Q: The target is an HSP20-like chaperone from Leotiomyceta: MNQFWNQFNESQDTTKAAETEDHNPDADIFDTENAFVVHVSLPGAKKEDVGVNWDAEKSELSIAGVIYRPGEEEFLKTLAMNERKVGPFERKIRLGTRATPAHIDADSITAKLEDGILRVEVPKLDTGYVEIRKVDIE
The starting minibinder is: SLSIVEQIMRELEQIRTNPERREEHLKRLARLIVANSPFLSLEDVDLDEAARKVLRIYKELKASGEVDEDVLMVVGWLYRKLKKAAEKKRRREQ

Here is the predicted structure of the unmutated complex.
């Protein structure tokens, strides 16, 4: 009886460790005339370890990836304080509102990682440029 | 041509069984997750079974005490992504 309960409890504790949530990096959003510009704080990230995706159904920009501590195993064993956010991360950012979803050119989204900041430029569609036509009533 | 989930599981098996190249396969695994995570719920595979297998491997690796924290973080991340994809797939099919 106790052996089975101990085994079950240990399994649940390990499962909870596997379910530790990812960190959610801070971000700024700039709503400019021609684009949304998003800055995401990703200190220590490498561009090959970061992904950027657009979900048109949700009008959501998704930034995900992994940050690794630099160093070889022997150096990393000397870690005495671990305040830096490392490991898997995910940030989802809605552009627009539920009432007024963003109208963007998904094929033209660009991203650049520099100085620990990921800059994502999300161009707005040029649908605001309208040639006004007068409609005659017949 | 392997499914995305099969490719992921192959990298995980290398992480489990090949300590000499574990870091290489860990980076490949993480990049596969990054590239494919939004599409996992569309896979024609049993995502719950995949998640359970990943959890078993996570527990094995953790109990061994022989893997770096990075390994546990990325493998745990894979587990969470598969769980979430399975839940999303079930909601879509209701």
């Amino acid at each position: 009886m106790n052996q089975f309960w101990n085994q079950f409890n240990e399994s649940q504790d390990t499962t909870k460790a596997a379910e530790t949530e990812d960190h959610n990096p801070d971000a700024d959003i700039f709503d400019t005339e021609n684009a949304f510009v998003v800055h995401v704080s990703l200190p220590g990230a490498k561009k090959e370890d970061v992904g950027v995706n657009w979900d048109a159904e949700k009008s959501e920009l998704s930034i995900a990836g992994v940050i690794y501590r630099p160093g070889e195993e022997e150096f990393l064993k000397t870690l005495a304080m671990n305040e830096r956010k490392v490991g898997p991360f995910e940030r989802k950012i809605r552009l627009g509102t539920r009432a007024t979803p963003a109208h963007i050119d998904a094929d033209s989204i660009t991203a650049k990682l520099e100085d620990g900041i990921l800059r994502v430029e999300v161009p707005k569609l040029d649908t605001g440029y309208v040639e006004i036509r007068k409609v005659d009533i017949e | 041509s392997l499914s995305i989930v099969e490719q992921i599981m192959r990298e995980l098996e290398q992480i489990r069984t090949n300590p000499e190249r574990r870091e290489e396969h860990l980076k490949r695994l993480a990049r596969l997750i990054v590239a494919n995570s939004p599409f996992l719920s569309l896979e024609d595979v049993d995502l719950d079974e995949a998640a359970r297998k990943v959890l078993r491997i996570y527990k094995e690796l953790k109990a061994s005490g022989e893997v770096d924290e990075d390994v546990l973080m990325v493998v745990g991340w894979l587990y969470r992504k598969l769980k979430k994809a399975a839940e999303k797939k079930r909601r879509r099919e209701q």

A: Structures and binding effects here are computed, not measured, and may be mistaken.

Q: The binder's Arg31 pairs with target Asp49, Leu55 touches target Thr15, and Met73 meets target Gly87 and Pro88. Is it improved by glutamine, tyrosine and leucine in their respective places?

A: It appears not; predicted binding worsens. Tyr55 hydrogen-bonds to target Thr14, but the Asp49 salt bridge goes and binder Lys59 loses its hold on Thr14 and Thr15. Those losses may outweigh the gain.

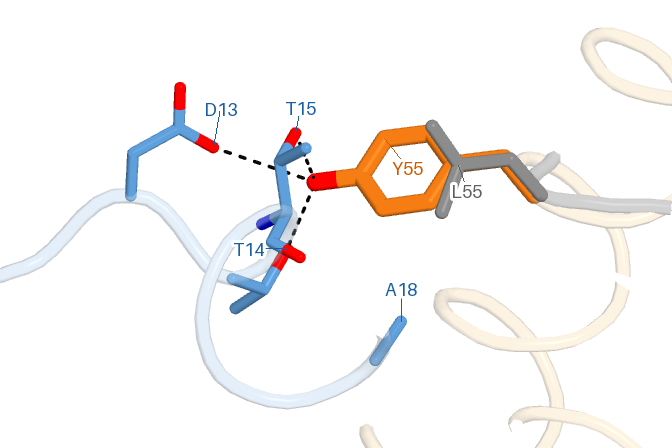
Tyrosine (orange) in place of Leu55 (gray), with target Thr14, Thr15 and Ala18 (blue). These views use one predicted model apiece and draw its polar contacts as dashes; a bond that most other predictions lack is treated as absent in the text.

Q: Binder Trp77 rests on target Gly65, Val66 and Pro88, and Tyr79 on Ala18 and Glu19. Does a candidate with methionine in place of Trp77, tryptophan in place of Tyr79 and lysine in place of Arg31 outperform the parent sequence?

A: No, it is predicted to underperform badly, with no reliable binding arrangement. Losing Trp77's broad ring is one plausible cause.

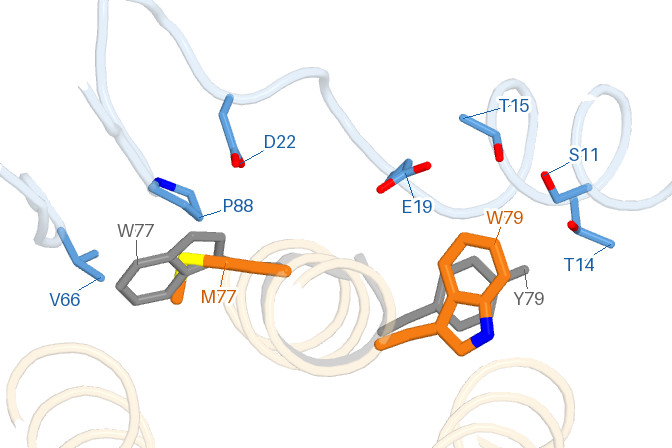
Methionine at 77 and tryptophan at 79, with target Glu19, Val66 and Pro88.

Q: How would methionine in place of Ile8, with glutamine in place of both Glu23 and Asp70, affect the interaction? Only Asp70 steadily touches the target, at Tyr68.

A: It would strengthen it, the predictions say, and this becomes the parent sequence. Gln70 adds a hydrogen bond to target Arg69's backbone. Shedding negative charge may also suit this acidic target, though no change is isolated.

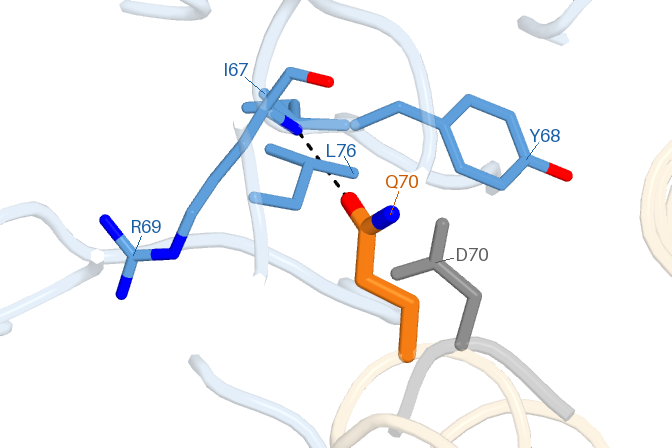
Glutamine in place of Asp70, with target Tyr68 and Arg69.

Q: Imagine glutamine in place of binder Glu69, which grazes target Arg69 and Asn82. How would affinity compare?

A: Predicted affinity is comparable. Glutamine stays just as peripheral, so the charge seems dispensable.

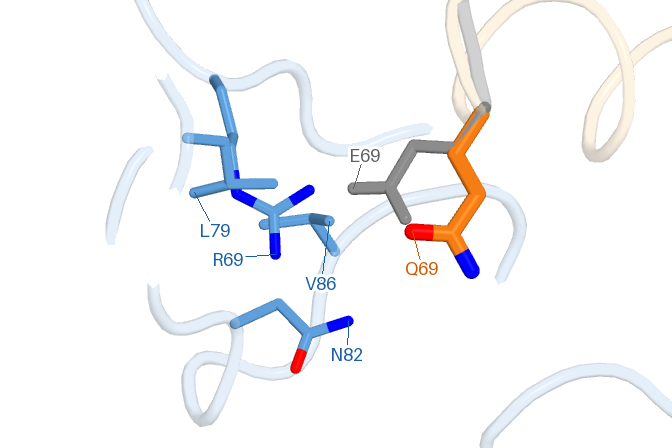
Glutamine in place of Glu69, with target Arg69 and Asn82.

Q: Is the binder improved by aspartate in place of that same Glu69?

A: It appears not; predicted binding holds level. A salt bridge forms with target Arg69, but such pairs often earn little where water competes.

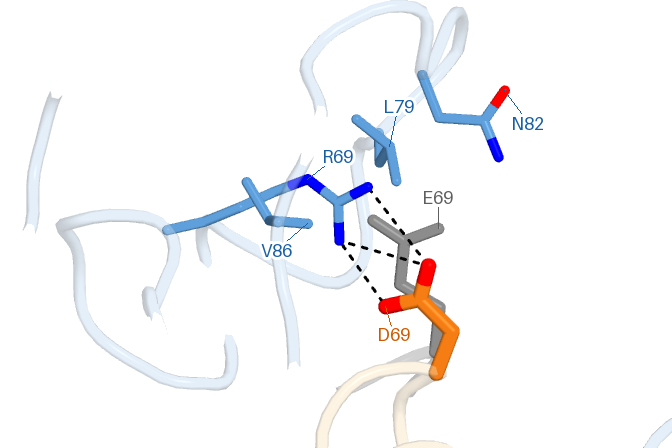
Aspartate in place of Glu69, near target Arg69 and Asn82.

Q: Binder Arg80 hydrogen-bonds to the target backbone at Ala18 and Thr20 and pairs with Asp22, while Val74 brushes target Val66. Do glycine in place of Arg80, serine in place of Val74 and methionine in place of Leu55 outperform the parent sequence?

A: No, they fare far worse in prediction, without a dependable placement. Glycine cannot supply arginine's bonds and may loosen the helix, though the other changes could contribute.

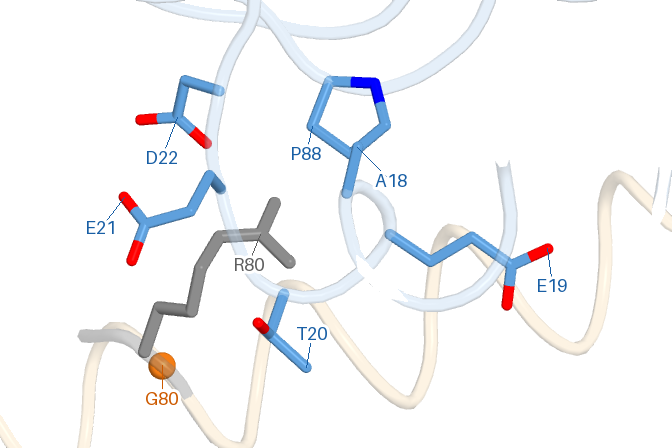
Glycine in place of Arg80, with target Ala18, Thr20 and Asp22.

Q: Binder Lys59 hydrogen-bonds to target Ser11 and Thr15. How would arginine in its place affect the interaction?

A: It likely wouldn't alter it. Arginine keeps the modelled Thr15 bond, suggesting either long, positive donor serves.

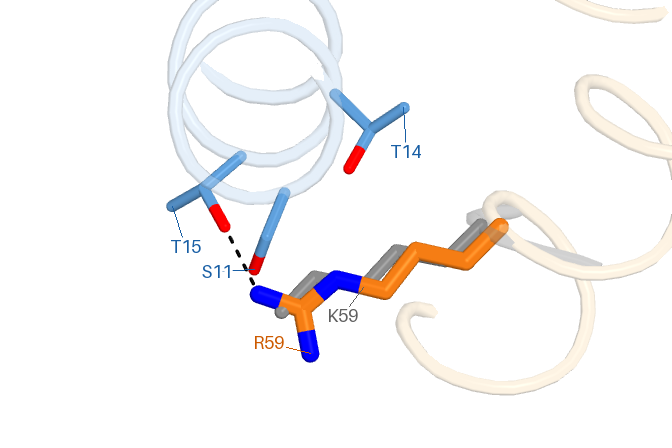
Arginine in place of Lys59, with target Ser11, Thr14 and Thr15.

Q: Imagine valine in place of Lys59, leucine in place of Glu69 and glutamine in place of Lys83, which pairs with target Glu19. How would affinity compare?

A: Predicted affinity is lower. Val59 hardly reaches target Thr14, and both Gln83 and binder Tyr79 let go of Glu19. Weaker anchoring of that target helix probably costs binding.

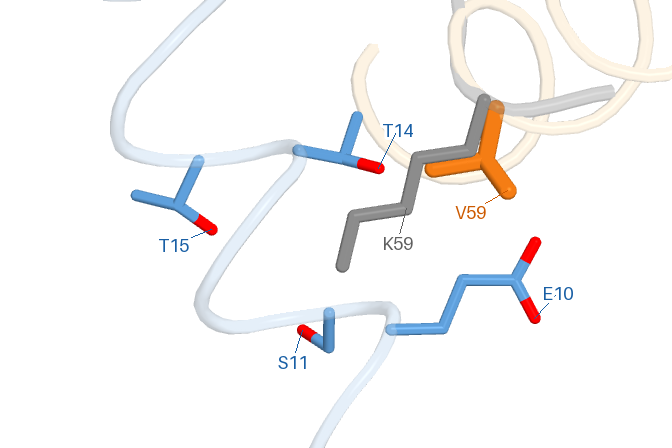
Valine in place of Lys59, with target Ser11, Thr14 and Thr15.

Q: Is the binder improved by leucine in place of Asp68, a loop residue skimming target Leu76?

A: It appears so in the predictions, and this is the new parent sequence. Leu68 nestles against target Glu73, Leu76 and Lys77, although binder Gln70's contacts fade. Leucine likely suits Leu76 and the charged neighbours' hydrocarbon stems better than aspartate.

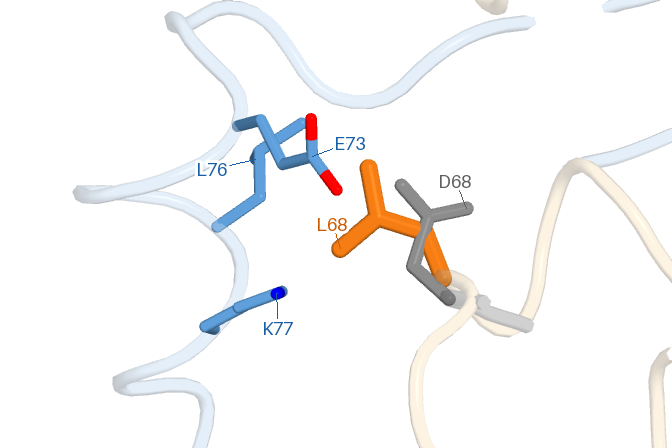
Leucine in place of Asp68, with target Glu73, Leu76 and Lys77.

Q: Binder Glu69 now pairs with target Arg69. Does aspartate in its place outperform it?

A: No, they are predicted to perform alike. The salt bridge persists, so either length apparently reaches.

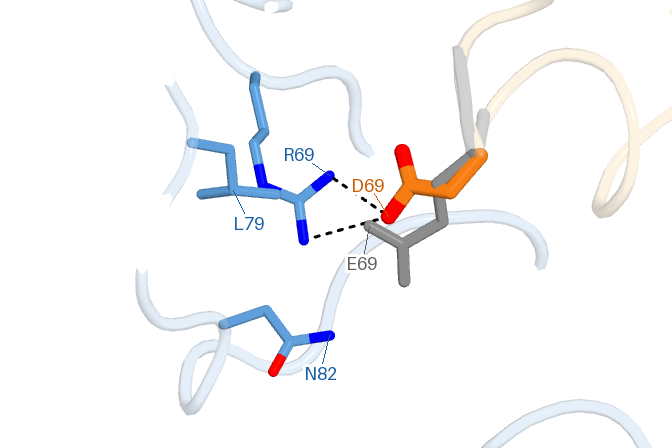
Aspartate in place of Glu69, with target Arg69 and Leu79.

Q: How would glycine in place of Trp77 affect the interaction? Besides covering the target's strands, that ring now hydrogen-bonds to target Asp22.

A: It would greatly weaken predicted binding. Only a faint touch on target Pro88 remains there, and new contacts elsewhere don't compensate. This lone change marks tryptophan as a likely anchor, lying flat where target Gly65 leaves room.

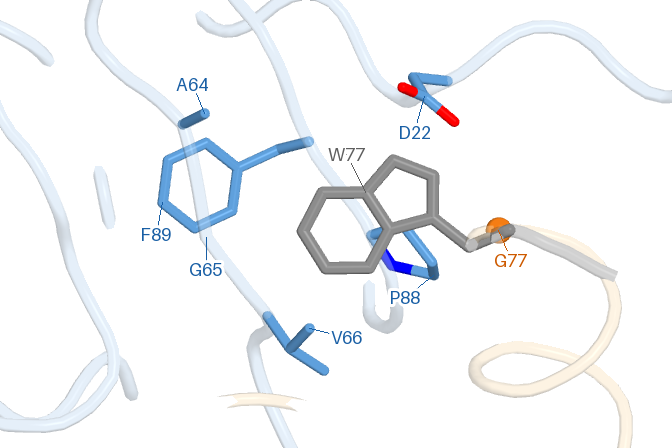
Glycine in place of Trp77, with target Asp22, Gly65, Val66 and Pro88.

Q: Imagine valine in place of Ile33, which has no steady target contact. How would affinity compare?

A: Expected affinity is roughly unchanged. Valine also stays off the interface, and the trim seems tolerated.

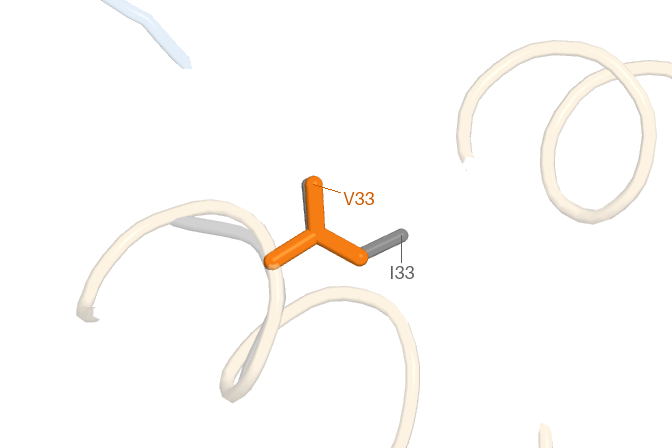
Valine in place of Ile33, with no target residue near enough to draw.

Q: Is the binder improved by isoleucine in place of Val34, proline in place of Leu68 and glutamate in place of Val74? Val34 skims the target around Asp49 and Gly65, Leu68 holds its helical patch, and Val74 touches target Val66.

A: It appears not; predicted binding declines. Ile34 packs closer and Glu74 bonds to target Tyr68, but Pro68 retains only target Glu73, and binder Arg31's salt bridge goes. Lost nonpolar packing may be responsible.

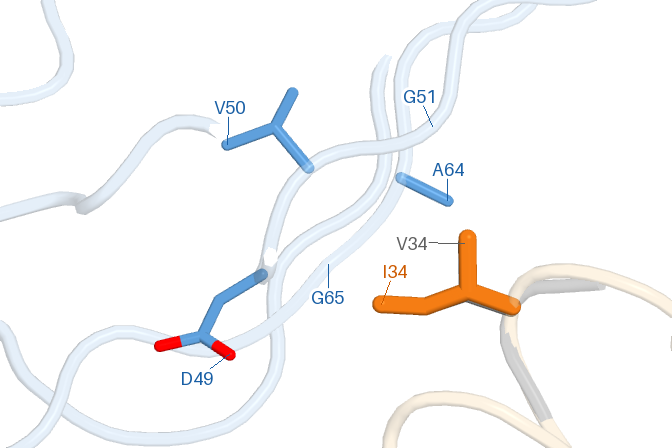
Isoleucine in place of Val34, with target Asp49 and Gly65.

Q: Binder Lys27 touches target Tyr68, Ala30 grazes Val66 and Tyr68, and Arg31 pairs with Asp49. Does arginine in place of both Lys27 and Ala30, with tyrosine in place of Arg31, outperform the parent sequence?

A: No, its predicted binding is far poorer. Arg30 takes over Asp49, but positions 27 and 31 largely disengage, and packing on target Pro88 by binder Met73 goes. The bulky Arg30 may displace its neighbours.

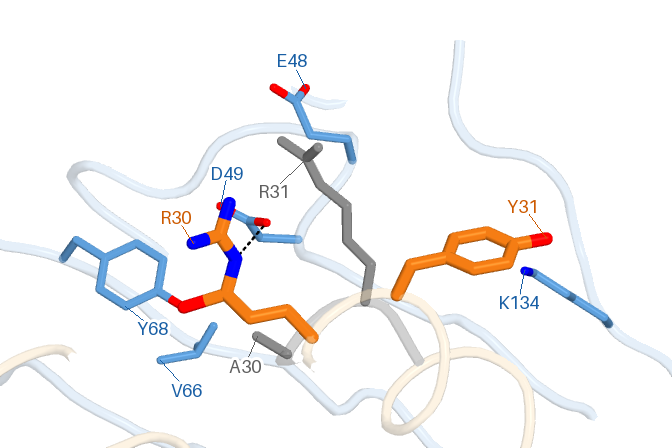
Arginine at 30 and tyrosine at 31, with target Asp49, Val66 and Tyr68.

Q: Binder Leu26 grazes target Tyr68, while Lys59 and Tyr79 hold the target helix around Thr15 and Ala18. How would phenylalanine in place of both Leu26 and Tyr79, with glutamate in place of Lys59, affect the interaction?

A: It would weaken it, by prediction. Phe26 meets Tyr68, but Glu59 disengages and Phe79 turns to target Phe8. Glutamate cannot donate lysine's hydrogen bonds, which may help release that helix.

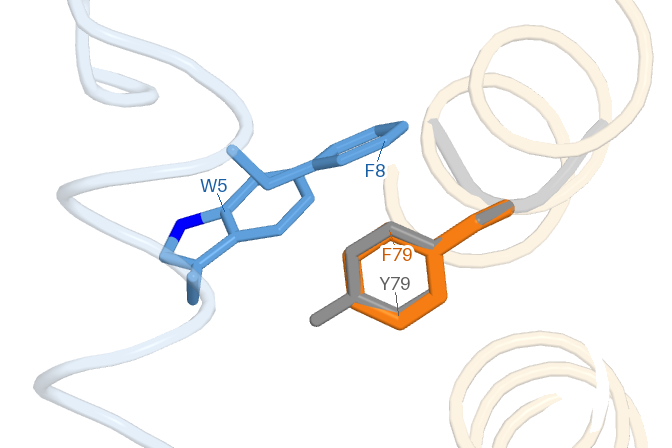
Phenylalanine in place of Tyr79, the old binder overlaid on the new pose, with target Trp5 and Phe8.

Q: Imagine valine in place of Leu68, glutamine in place of Glu69 and leucine in place of Gln70, which now only skirts the target near Tyr68. How would affinity compare?

A: Predicted affinity is much lower, with no trustworthy pose. Gln69 was tolerated earlier, so suspicion falls on shortening Leu68 or replacing polar Gln70.

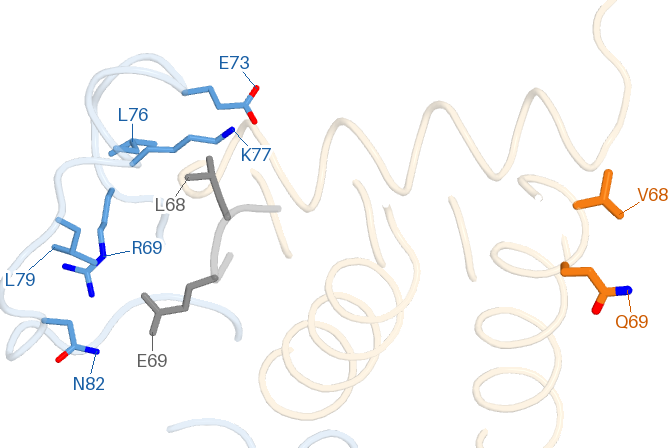
Valine at 68 and glutamine at 69, overlaid on the earlier pose, with target Arg69 and Leu76.

Q: Is the binder improved by valine in place of Leu26 and aspartate in place of Lys27, both beside target Tyr68, plus phenylalanine in place of Arg80, which grips the target around Thr20?

A: It appears not; predicted binding drops sharply and the pose shifts. Val26 and Asp27 engage Tyr68, but Phe80 meets target Phe4 instead. Losing arginine's polar network is again a likely cause.

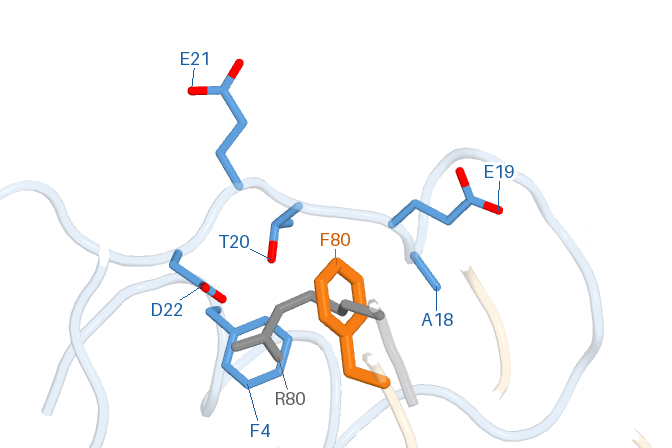
Phenylalanine in place of Arg80, with target Phe4, Thr20 and Asp22.

Q: Does phenylalanine in place of Leu26 alone, at the edge of target Tyr68, outperform the parent sequence?

A: No, it underperforms in prediction. The ring reaches Tyr68, but binder Leu68 loses target Lys77 and binder Val74 loses target Val66. Its bulk may unseat useful packing.

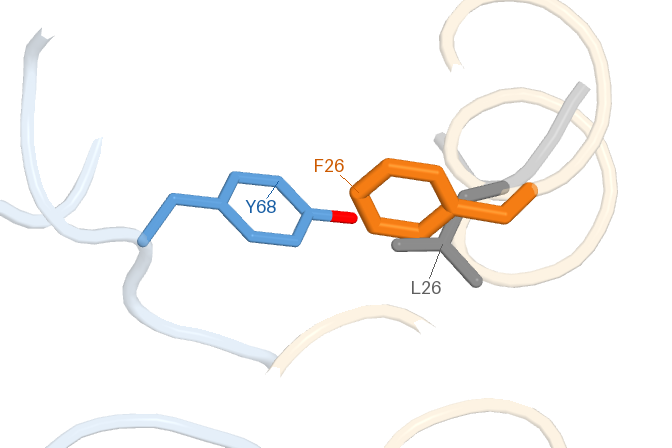
Phenylalanine in place of Leu26, with target Tyr68.

Q: How would serine in place of Met73, which lies on target Val86 and Pro88, affect the interaction?

A: Predictions suggest it wouldn't alter it. Serine still touches Pro88, so methionine's length seems unnecessary.

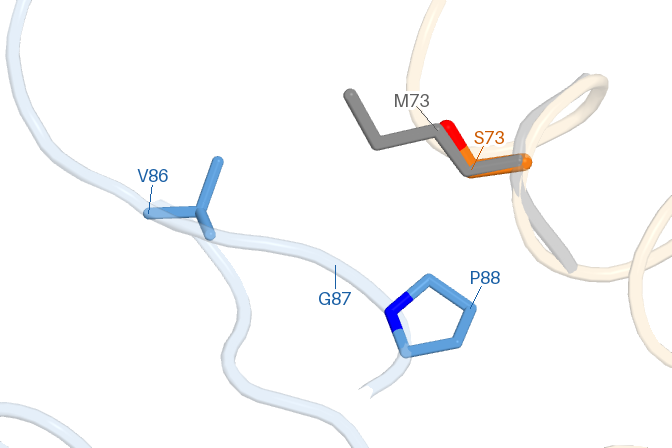
Serine in place of Met73, with target Val86 and Pro88.

Q: Which design comes out best, and what does this target want?

A: The best carries Met8, Gln23, Leu68 and Gln70, and is predicted to bind far better than the start: SLSIVEQMMRELEQIRTNPERRQEHLKRLARLIVANSPFLSLEDVDLDEAARKVLRIYKELKASGEVLEQVLMVVGWLYRKLKKAAEKKRRREQ

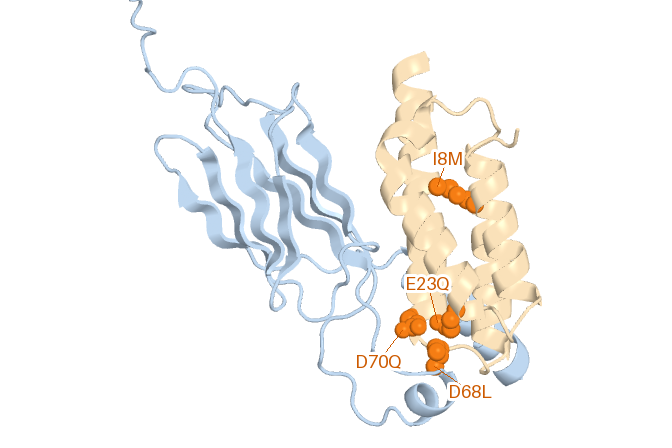
The final complex, target pale blue and binder pale orange, with changed side chains as orange spheres.

A: The predictions most clearly favor tryptophan at binder position 77, over target Gly65, Val66 and Pro88, and leucine at 68, against target Leu76. Combined changes also point to Arg80 for the target's Ala18 to Asp22 stretch, lysine or arginine at 59 for Thr15, Tyr79 and Lys83 for Glu19, Arg31 for Asp49, and nonpolar Val74 for Val66. Binder positions 33, 69 and 73 allow some latitude. The predictions disfavor stripping the tryptophan or those positive side chains, and adding bulk at 26 or possibly 30, where a new contact can cost existing ones.